Replacements in an antibody Fv against the p60 SH3b domain

Our target was the SH3b domain of probable endopeptidase p60 from Listeria grayi: KVEKSVSATWLNVRHAPDANEKILTSLKGRTVVKVESSEANGWNKISFDNGKTGYVNGKYLSDAK

We started from this antibody Fv, numbered sequentially along each chain: VH: QVQLVQSGAEVKKPGASVKVSCKAFGYTFTDHYIHWVRQAPGQGLEWVGWINTDNGRTKYAQKFQGRVTMTRDTSISTAYMELSRLRSDDTAVYYCARFLTIEDPDTGSVWGQGTMVTVSS VL: DIQMTQSPSSVSASVGDRVTIACRASQDISIHVNWYQQRPGKAPQLLIYAASNLQSGVPSRFSGSGSGTDFTLTINSLQPEDFATYYCQQDDGSPYTFGGGTKLEIK

Predicted starting complex, target first:
Amino acid sequence: KVEKSVSATWLNVRHAPDANEKILTSLKGRTVVKVESSEANGWNKISFDNGKTGYVNGKYLSDAK
Amino acid sequence: QVQLVQSGAEVKKPGASVKVSCKAFGYTFTDHYIHWVRQAPGQGLEWVGWINTDNGRTKYAQKFQGRVTMTRDTSISTAYMELSRLRSDDTAVYYCARFLTIEDPDTGSVWGQGTMVTVSS
Amino acid sequence: DIQMTQSPSSVSASVGDRVTIACRASQDISIHVNWYQQRPGKAPQLLIYAASNLQSGVPSRFSGSGSGTDFTLTINSLQPEDFATYYCQQDDGSPYTFGGGTKLEIK
């Protein structure tokens, strides 16, 4: 469980770890998320907004400090 | 410079198949999906499907399921769309495109020049 | 599938006019709407992404607004080069559907 920050202006959170899967929500840059697991393809399962979960492209996450 | 260059116009008879190519220049081909969009003369834009150029996975609009096949050859940075059992209402310009994503808007939206496919007896 | 209903299907206007084009999604798609301009014989060109963000190089007379199901494209002070067909498109999820288009004609 690692905290990371959204490094893009916007980052789509999807229901599955693929760029064309359904978008659940979009996070603004600098939003802090908790990384729950990493997929081999570089996508991360994250938690946000007090327990909501989804997948993001890990390319657009950076260290939260 | 970033561009998508498509194969030339095709004239086909009903029942035949057509395969349109789309070669990418100026960017890492496997970093972006290729979408296919068609437009019949005088009509609007109709999404046909996409291909994940990295792993080859595809998704097609329901009306084309069973008649369209999208493939790619990463060694030459080229995507293909094949449409089978052609009928006259498949006459259209077929575009390949790389769509903008909100995570990386500087990549923009890039469209090929279009390939006219005419289906007539 | 998400349907995009675009209105009007055509509009006749003069240079200098303000035009507003509407697009309605059949379900909540948040901000995931793009607007394209297509001139005759050319491939579409992106104008607006994520409902309200102007693509680089697009004149500031173009603007977009909306979220959820209702979206608009506004063109302030029409120029001769703006007479084209405009499409909304959702990218909330596959299949990525387009609106039916709005043809903007010179009056």

All structures and binding effects here were computed, and none was measured.

The first variant changed I to P at position H:102 and H to Y at position L:32, where H: and L: mark the heavy and light chains and target residues go unprefixed. In terms of predicted binding, this was a large step backward from the parent sequence, meaning the best design so far. H:I102 had rested against target W10 and N12, while L:H32 touched I23 and hydrogen-bonded to S26. The variant had no reliable pose, so we could not assign the damage to either replacement.

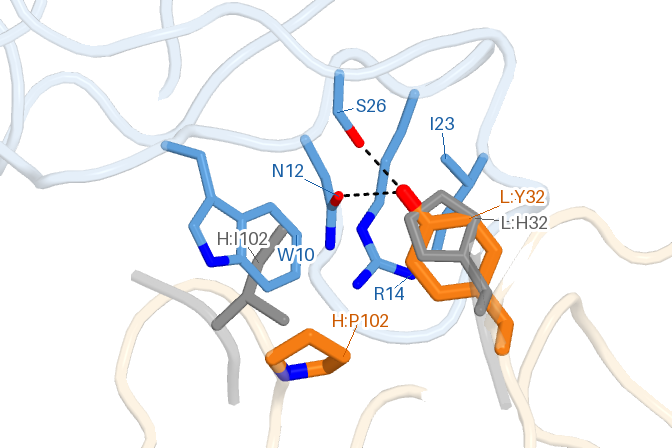
H to Y at L:32 and I to P at H:102, old side chains gray and new orange, with target W10, N12, I23 and S26 in blue. These views use one predicted model apiece and draw its polar contacts as dashes; the description keeps to bonds found in a majority of the models.

Next came I to T at position H:102 with E to Y at position H:103. As a result, predicted affinity decreased sharply. H:E103 had lain against L11, N12 and Y60 and hydrogen-bonded to the N12 backbone. A bulky tyrosine may be unable to reproduce that arrangement, although no trustworthy complex emerged to show it.

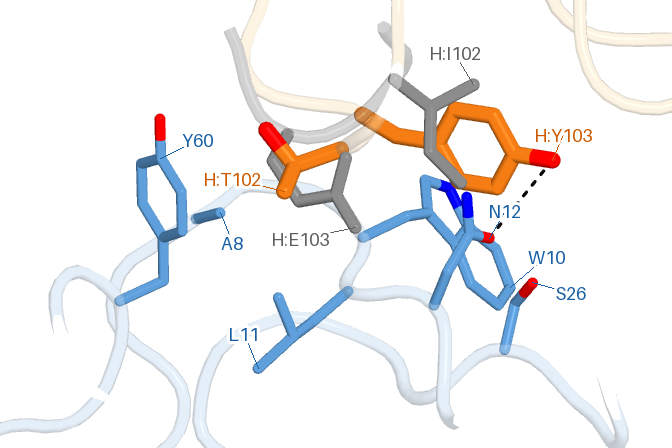
I to T at H:102 and E to Y at H:103, with target W10, L11, N12 and Y60.

The variant with H to T at position H:35 and D to W at position H:104 was predicted to be strongly affinity-lowering. The original residues had only grazed N20 and Y60, respectively, yet the antibody could no longer be placed with confidence. Such faint contacts did not explain so large a loss.

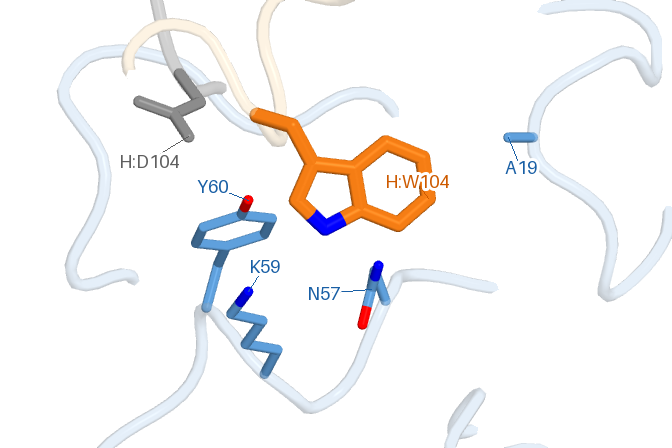
D to W at H:104, with target N57, K59 and Y60.

Then we had Y to E at position H:33 and S to T at position L:94. In modelled binding, this was neither a gain nor a loss. The glutamate kept the tyrosine's contact with A19 but lost those with D18 and N20, and L:T94 made no steady contact. Light-chain hydrogen bonds to I23 and N20 disappeared too, perhaps offset by new ones from H:N55 to D18 and H:R57 to N20. We kept the parent sequence.

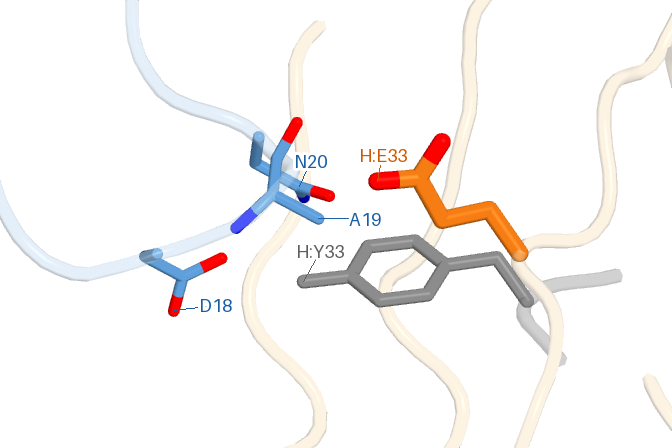
Y to E at H:33, with target D18, A19 and N20.

Another variant paired I to E at position H:102 with H to Y at position L:32. Computed affinity fell steeply as a result, and no dependable pose remained. Placing a charge where isoleucine had met the W10 ring could be costly, but the tyrosine, shared with the first variant, was an equally plausible cause.

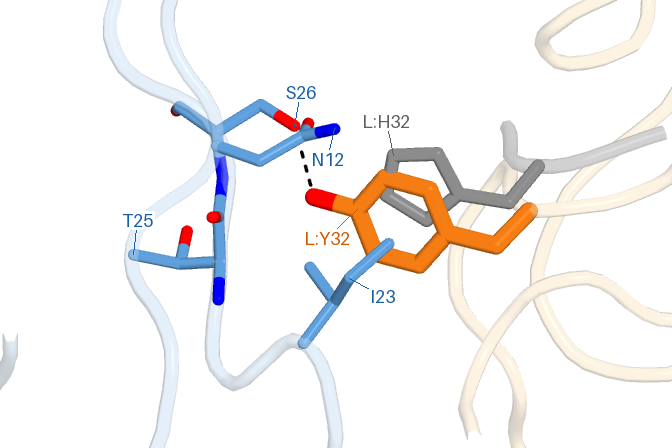
H to Y at L:32, with target N12, I23, T25 and S26.

Combining H to Y at position L:32 with Y to N at position L:96 gave a variant predicted to be severely affinity-lowering. L:Y96 had both pressed against N20 and hydrogen-bonded to it, and the shorter asparagine might not reach. Every variant with tyrosine at L:32 had now lacked a credible pose, which made it suspect, though it was never tested alone.

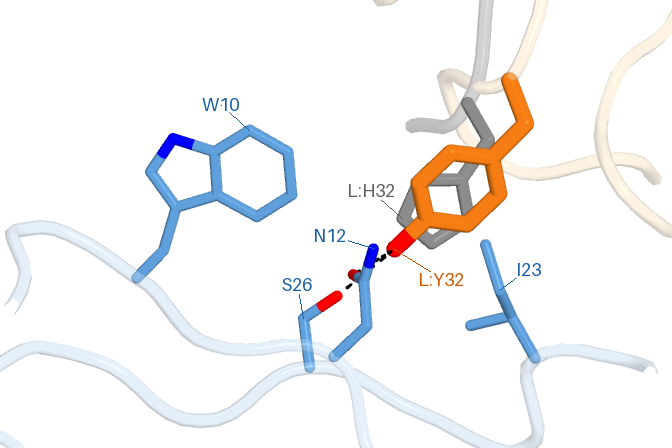
H to Y at L:32, with target W10, N12, I23 and S26.

Back in CDR-H3, we had I to D at position H:102 and E to M at position H:103. For predicted binding, this was a major setback. There was no convincing pose to inspect, but methionine lacks the carboxylate that probably held the N12 backbone, and aspartate offers W10 little nonpolar surface. Either could have mattered.

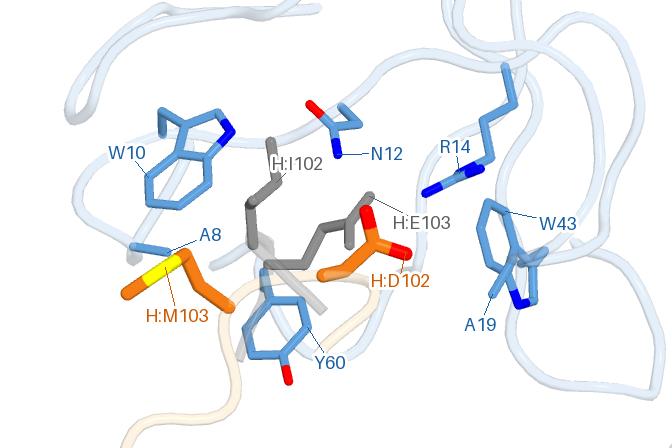
I to D at H:102 and E to M at H:103, the old binder overlaid on the new pose, with target W10, N12 and Y60.

In CDR-L3 came D to L at position L:92 and G to I at position L:93. As a result, predicted affinity increased greatly. The leucine kept the backbone-to-backbone hydrogen bond with I23 and added packing against that residue, while the isoleucine reached K22, where glycine had made no steady contact. H:R57 also gained a salt bridge to E21, although CDR-H3 lost its packing against N12. Nonpolar side chains plausibly suited I23 and the hydrocarbon stem of K22. Both replacements entered the parent sequence.

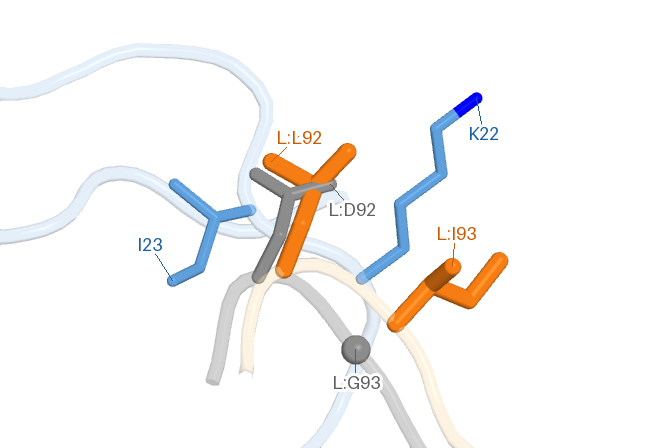
D to L at L:92 and G to I at L:93, with target K22 and I23.

On that background, the variant with I to P at position H:102 and D to E at position H:104 was modelled as affinity-preserving. Proline gave up W10 and only brushed N12, but L:I31 picked up W10. The longer glutamate formed a salt bridge with target K59 and a hydrogen bond with Y60, without net benefit. So proline could be tolerated here, though neither replacement was kept.

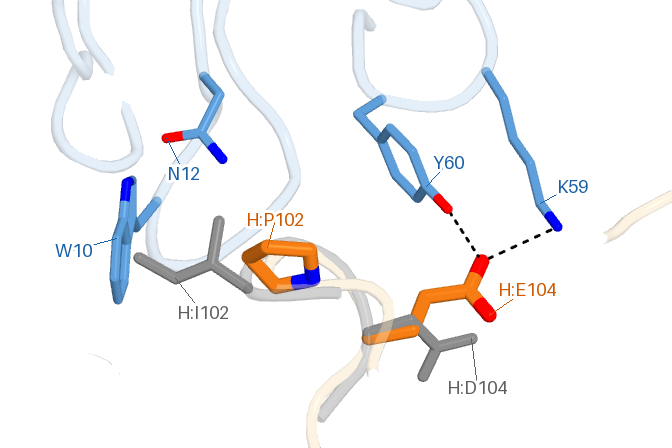
I to P at H:102 and D to E at H:104, with target W10, N12, K59 and Y60.

Next were H to Y at position H:32, on the heavy chain this time, and S to N at position L:94. In terms of computed binding, the pair was a step backward. Neither residue at H:32 engaged the target steadily. L:N94 and H:H35 gained hydrogen bonds to N20, but L:Y96 stopped packing there and H:R57 lost its bridge to E21. Those losses may have outweighed the gains.

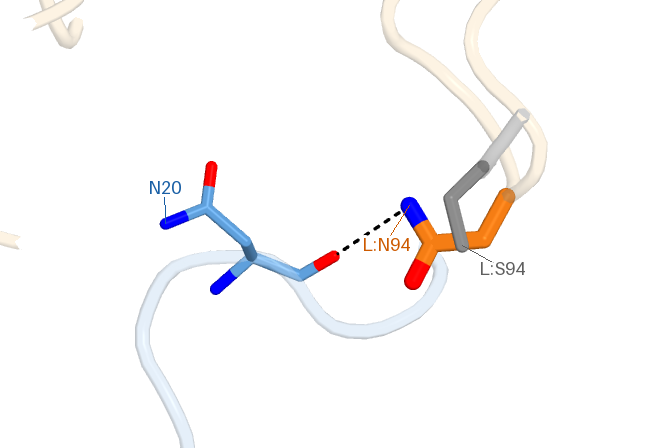
S to N at L:94, with target N20.

With R to K at position H:57 and L to M at position L:92, predicted affinity held. Lysine retained the salt bridge to E21 but not the one to D18. Methionine kept the backbone bond to I23 without leucine's packing, and H:D104 settled against Y60. Apparently the lost contacts were dispensable in this setting. The parent sequence stayed as it was.

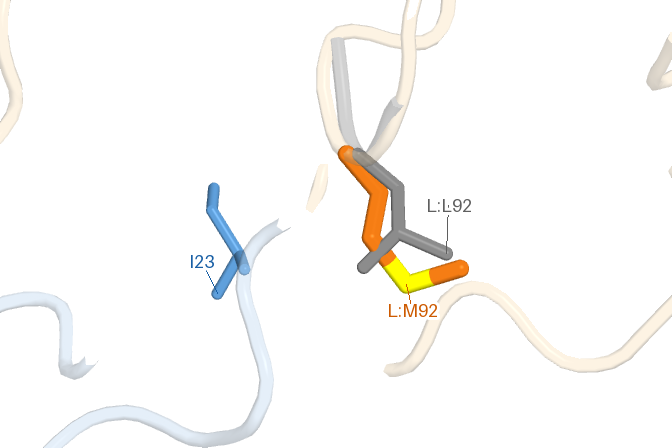
L to M at L:92, with target I23.

The variant with I to V at position H:102 and Y to K at position L:96 was predicted to be slightly affinity-enhancing. Valine still touched W10. Lysine kept the packing on N20 and the bond to its backbone, but lost the side-chain hydrogen bond and sat near the similarly charged R14. New contacts may have compensated, with H:E103 meeting A8, H:D104 meeting Y60 and L:I31 meeting W10. We carried both replacements forward.

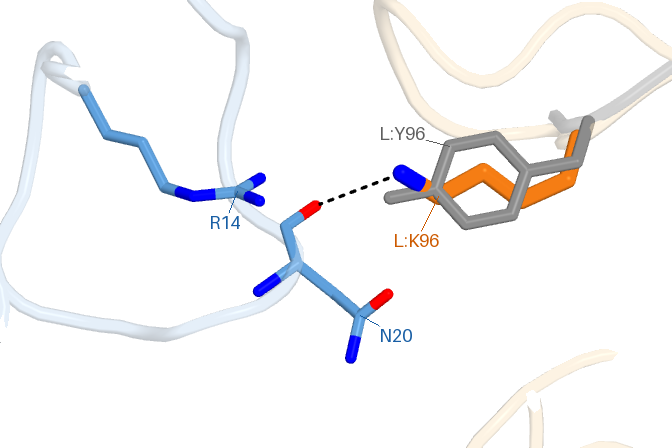
Y to K at L:96, with target R14 and N20.

Then came Y to H at position H:33 and H to I at position L:32. In expected binding, this was neither better nor worse than the parent sequence. H:H33 preserved the hydrogen bond to D18 and the contact with N20, though not A19, and L:I32 still lay against I23. Elsewhere, H:H35 bonded to N20 and H:K59 paired with E21, while H:D104 left Y60. These exchanges seemed to balance, and the variant was set aside.

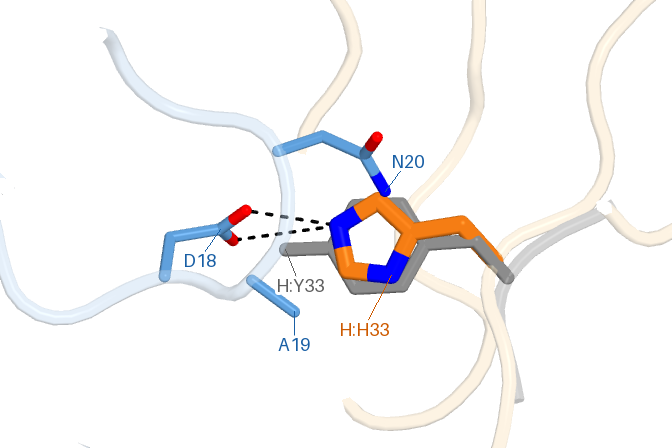
Y to H at H:33, with target D18, A19 and N20.

As a result of I to V at position L:31 and L to M at position L:92, computed affinity increased slightly. The shorter valine lost touch with W10, and methionine kept only the backbone hydrogen bond to I23. With packing lost and none gained, the contacts did not explain the improvement. This variant became the parent sequence.

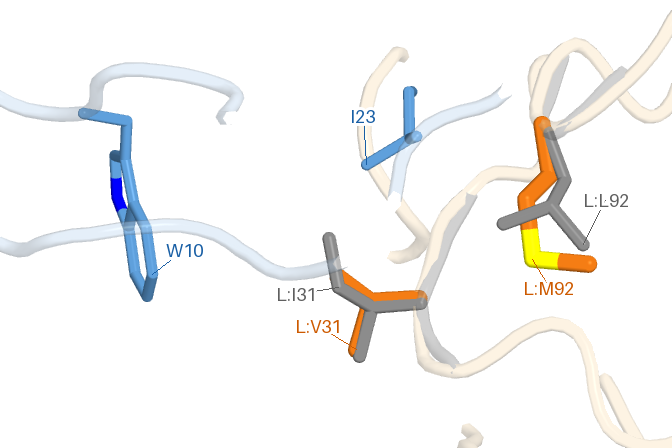
I to V at L:31 and L to M at L:92, with target W10 and I23.

The variant carrying Y to F at position H:33 and N to H at position H:52 was classed as affinity-preserving in the predictions. Phenylalanine covered A19 and N20 but lost the hydrogen bond that tyrosine, in this parent sequence, made to the A19 backbone. Histidine took over asparagine's bond to D18. The tyrosine hydroxyl therefore seemed optional, and neither replacement was adopted.

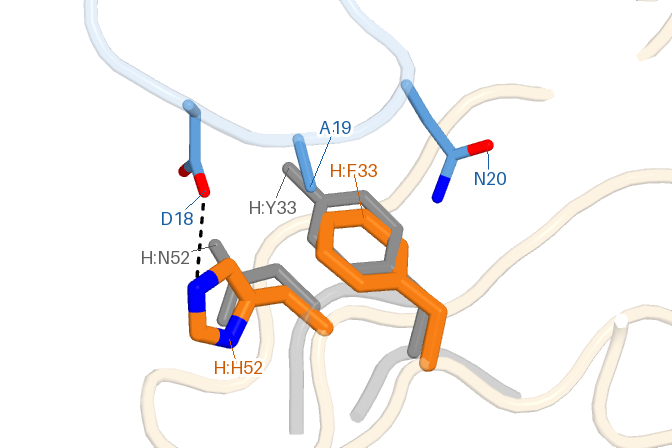
Y to F at H:33 and N to H at H:52, with target D18, A19 and N20.

We then had V to I at position H:102 and K to Y at position L:96, both starting residues. In terms of predicted binding, this was a step down. Isoleucine reached W10, whereas valine by now only skimmed N12, and tyrosine regained its side-chain bond to N20 while removing the charge near R14. These attractive contacts did not account for the result, but it agreed with the earlier preference for valine and lysine together.

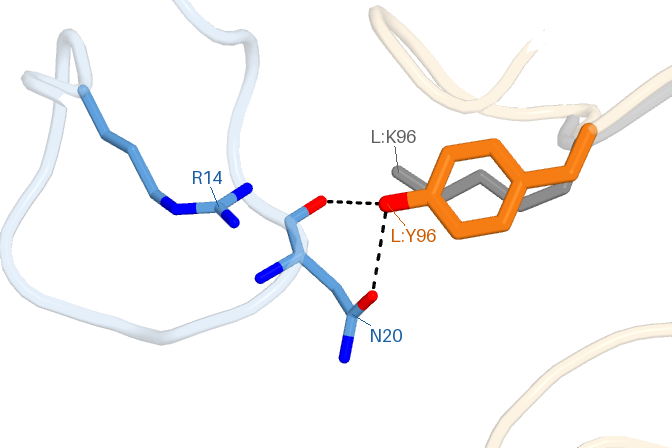
K to Y at L:96, with target R14 and N20.

Following H to R at position H:35 and E to F at position H:103, modelled affinity dropped heavily. H:H35 had hydrogen-bonded to N20, and H:E103 had held the N12 backbone amid A8, L11 and Y60. No reliable pose survived. Phenylalanine's side chain cannot make that bond, which fitted the earlier losses at H:103, although the long, charged arginine could also have been disruptive.

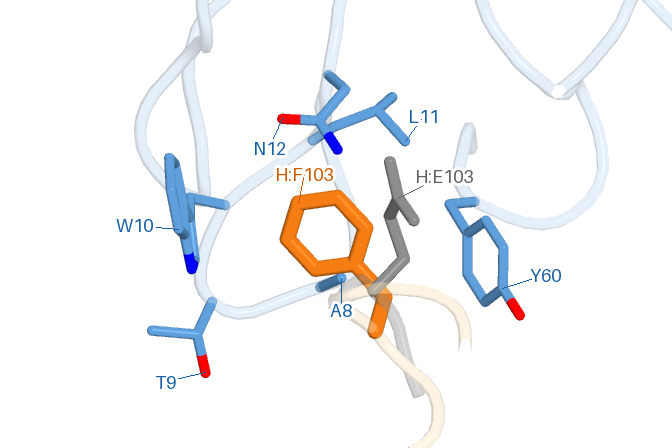
E to F at H:103, with target A8, L11, N12 and Y60.

The variant with H to F at position L:32 and M to L at position L:92 was predicted to preserve affinity. Phenylalanine touched W10 as well as I23, leucine restored packing on I23, and L:A50 also reached W10. The bond to the N20 backbone passed from L:K96 to L:S94. The extra packing brought no evident advantage, so the parent sequence stood.

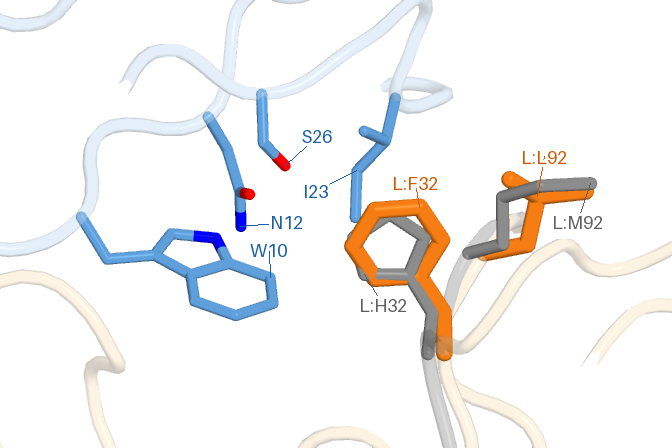
H to F at L:32 and M to L at L:92, with target W10, N12, I23 and S26.

The best design therefore carried I to V at position H:102, I to V at position L:31, D to M at position L:92, G to I at position L:93 and Y to K at position L:96. It had a confidently modelled interface and was predicted to bind far better than the start.

Here was its sequence: VH: QVQLVQSGAEVKKPGASVKVSCKAFGYTFTDHYIHWVRQAPGQGLEWVGWINTDNGRTKYAQKFQGRVTMTRDTSISTAYMELSRLRSDDTAVYYCARFLTVEDPDTGSVWGQGTMVTVSS VL: DIQMTQSPSSVSASVGDRVTIACRASQDISVHVNWYQQRPGKAPQLLIYAASNLQSGVPSRFSGSGSGTDFTLTINSLQPEDFATYYCQQDMISPKTFGGGTKLEIK

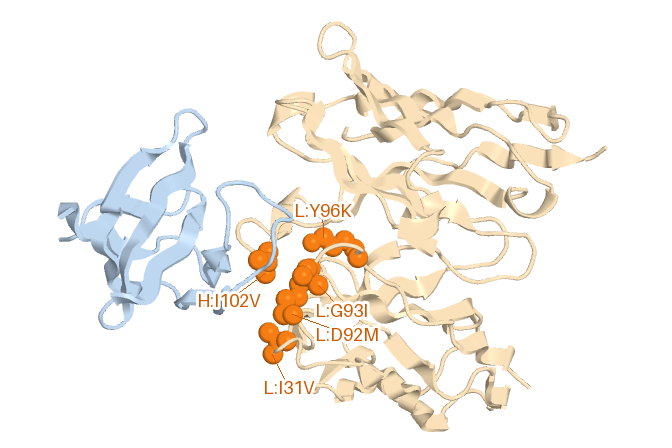
The whole final complex, target pale blue and binder pale orange, with side chains that differ from the start as orange spheres.

So what did this target want? The predictions most clearly favored nonpolar side chains together at L:92 and L:93, with leucine or methionine holding I23 through the backbone and isoleucine lying against K22. More modestly, they favored H:V102 paired with L:K96, and L:V31 paired with L:M92. Around the target loop from D18 to E21, the best model used a ring at H:33, tryptophan at H:50, hydrogen-bonding side chains at H:35 and H:52, and a positive charge at H:57, with some latitude at H:33, H:52 and H:57.

The predictions also favored keeping glutamate at H:103 against the N12 backbone, and histidine, isoleucine or phenylalanine at L:32 against I23. They argued against replacing H:E103 or H:H35, and against tyrosine at L:32 or an acidic residue at H:102, although each warning came from paired replacements. Additional contacts with W10 or N20 were not enough to ensure better predicted binding.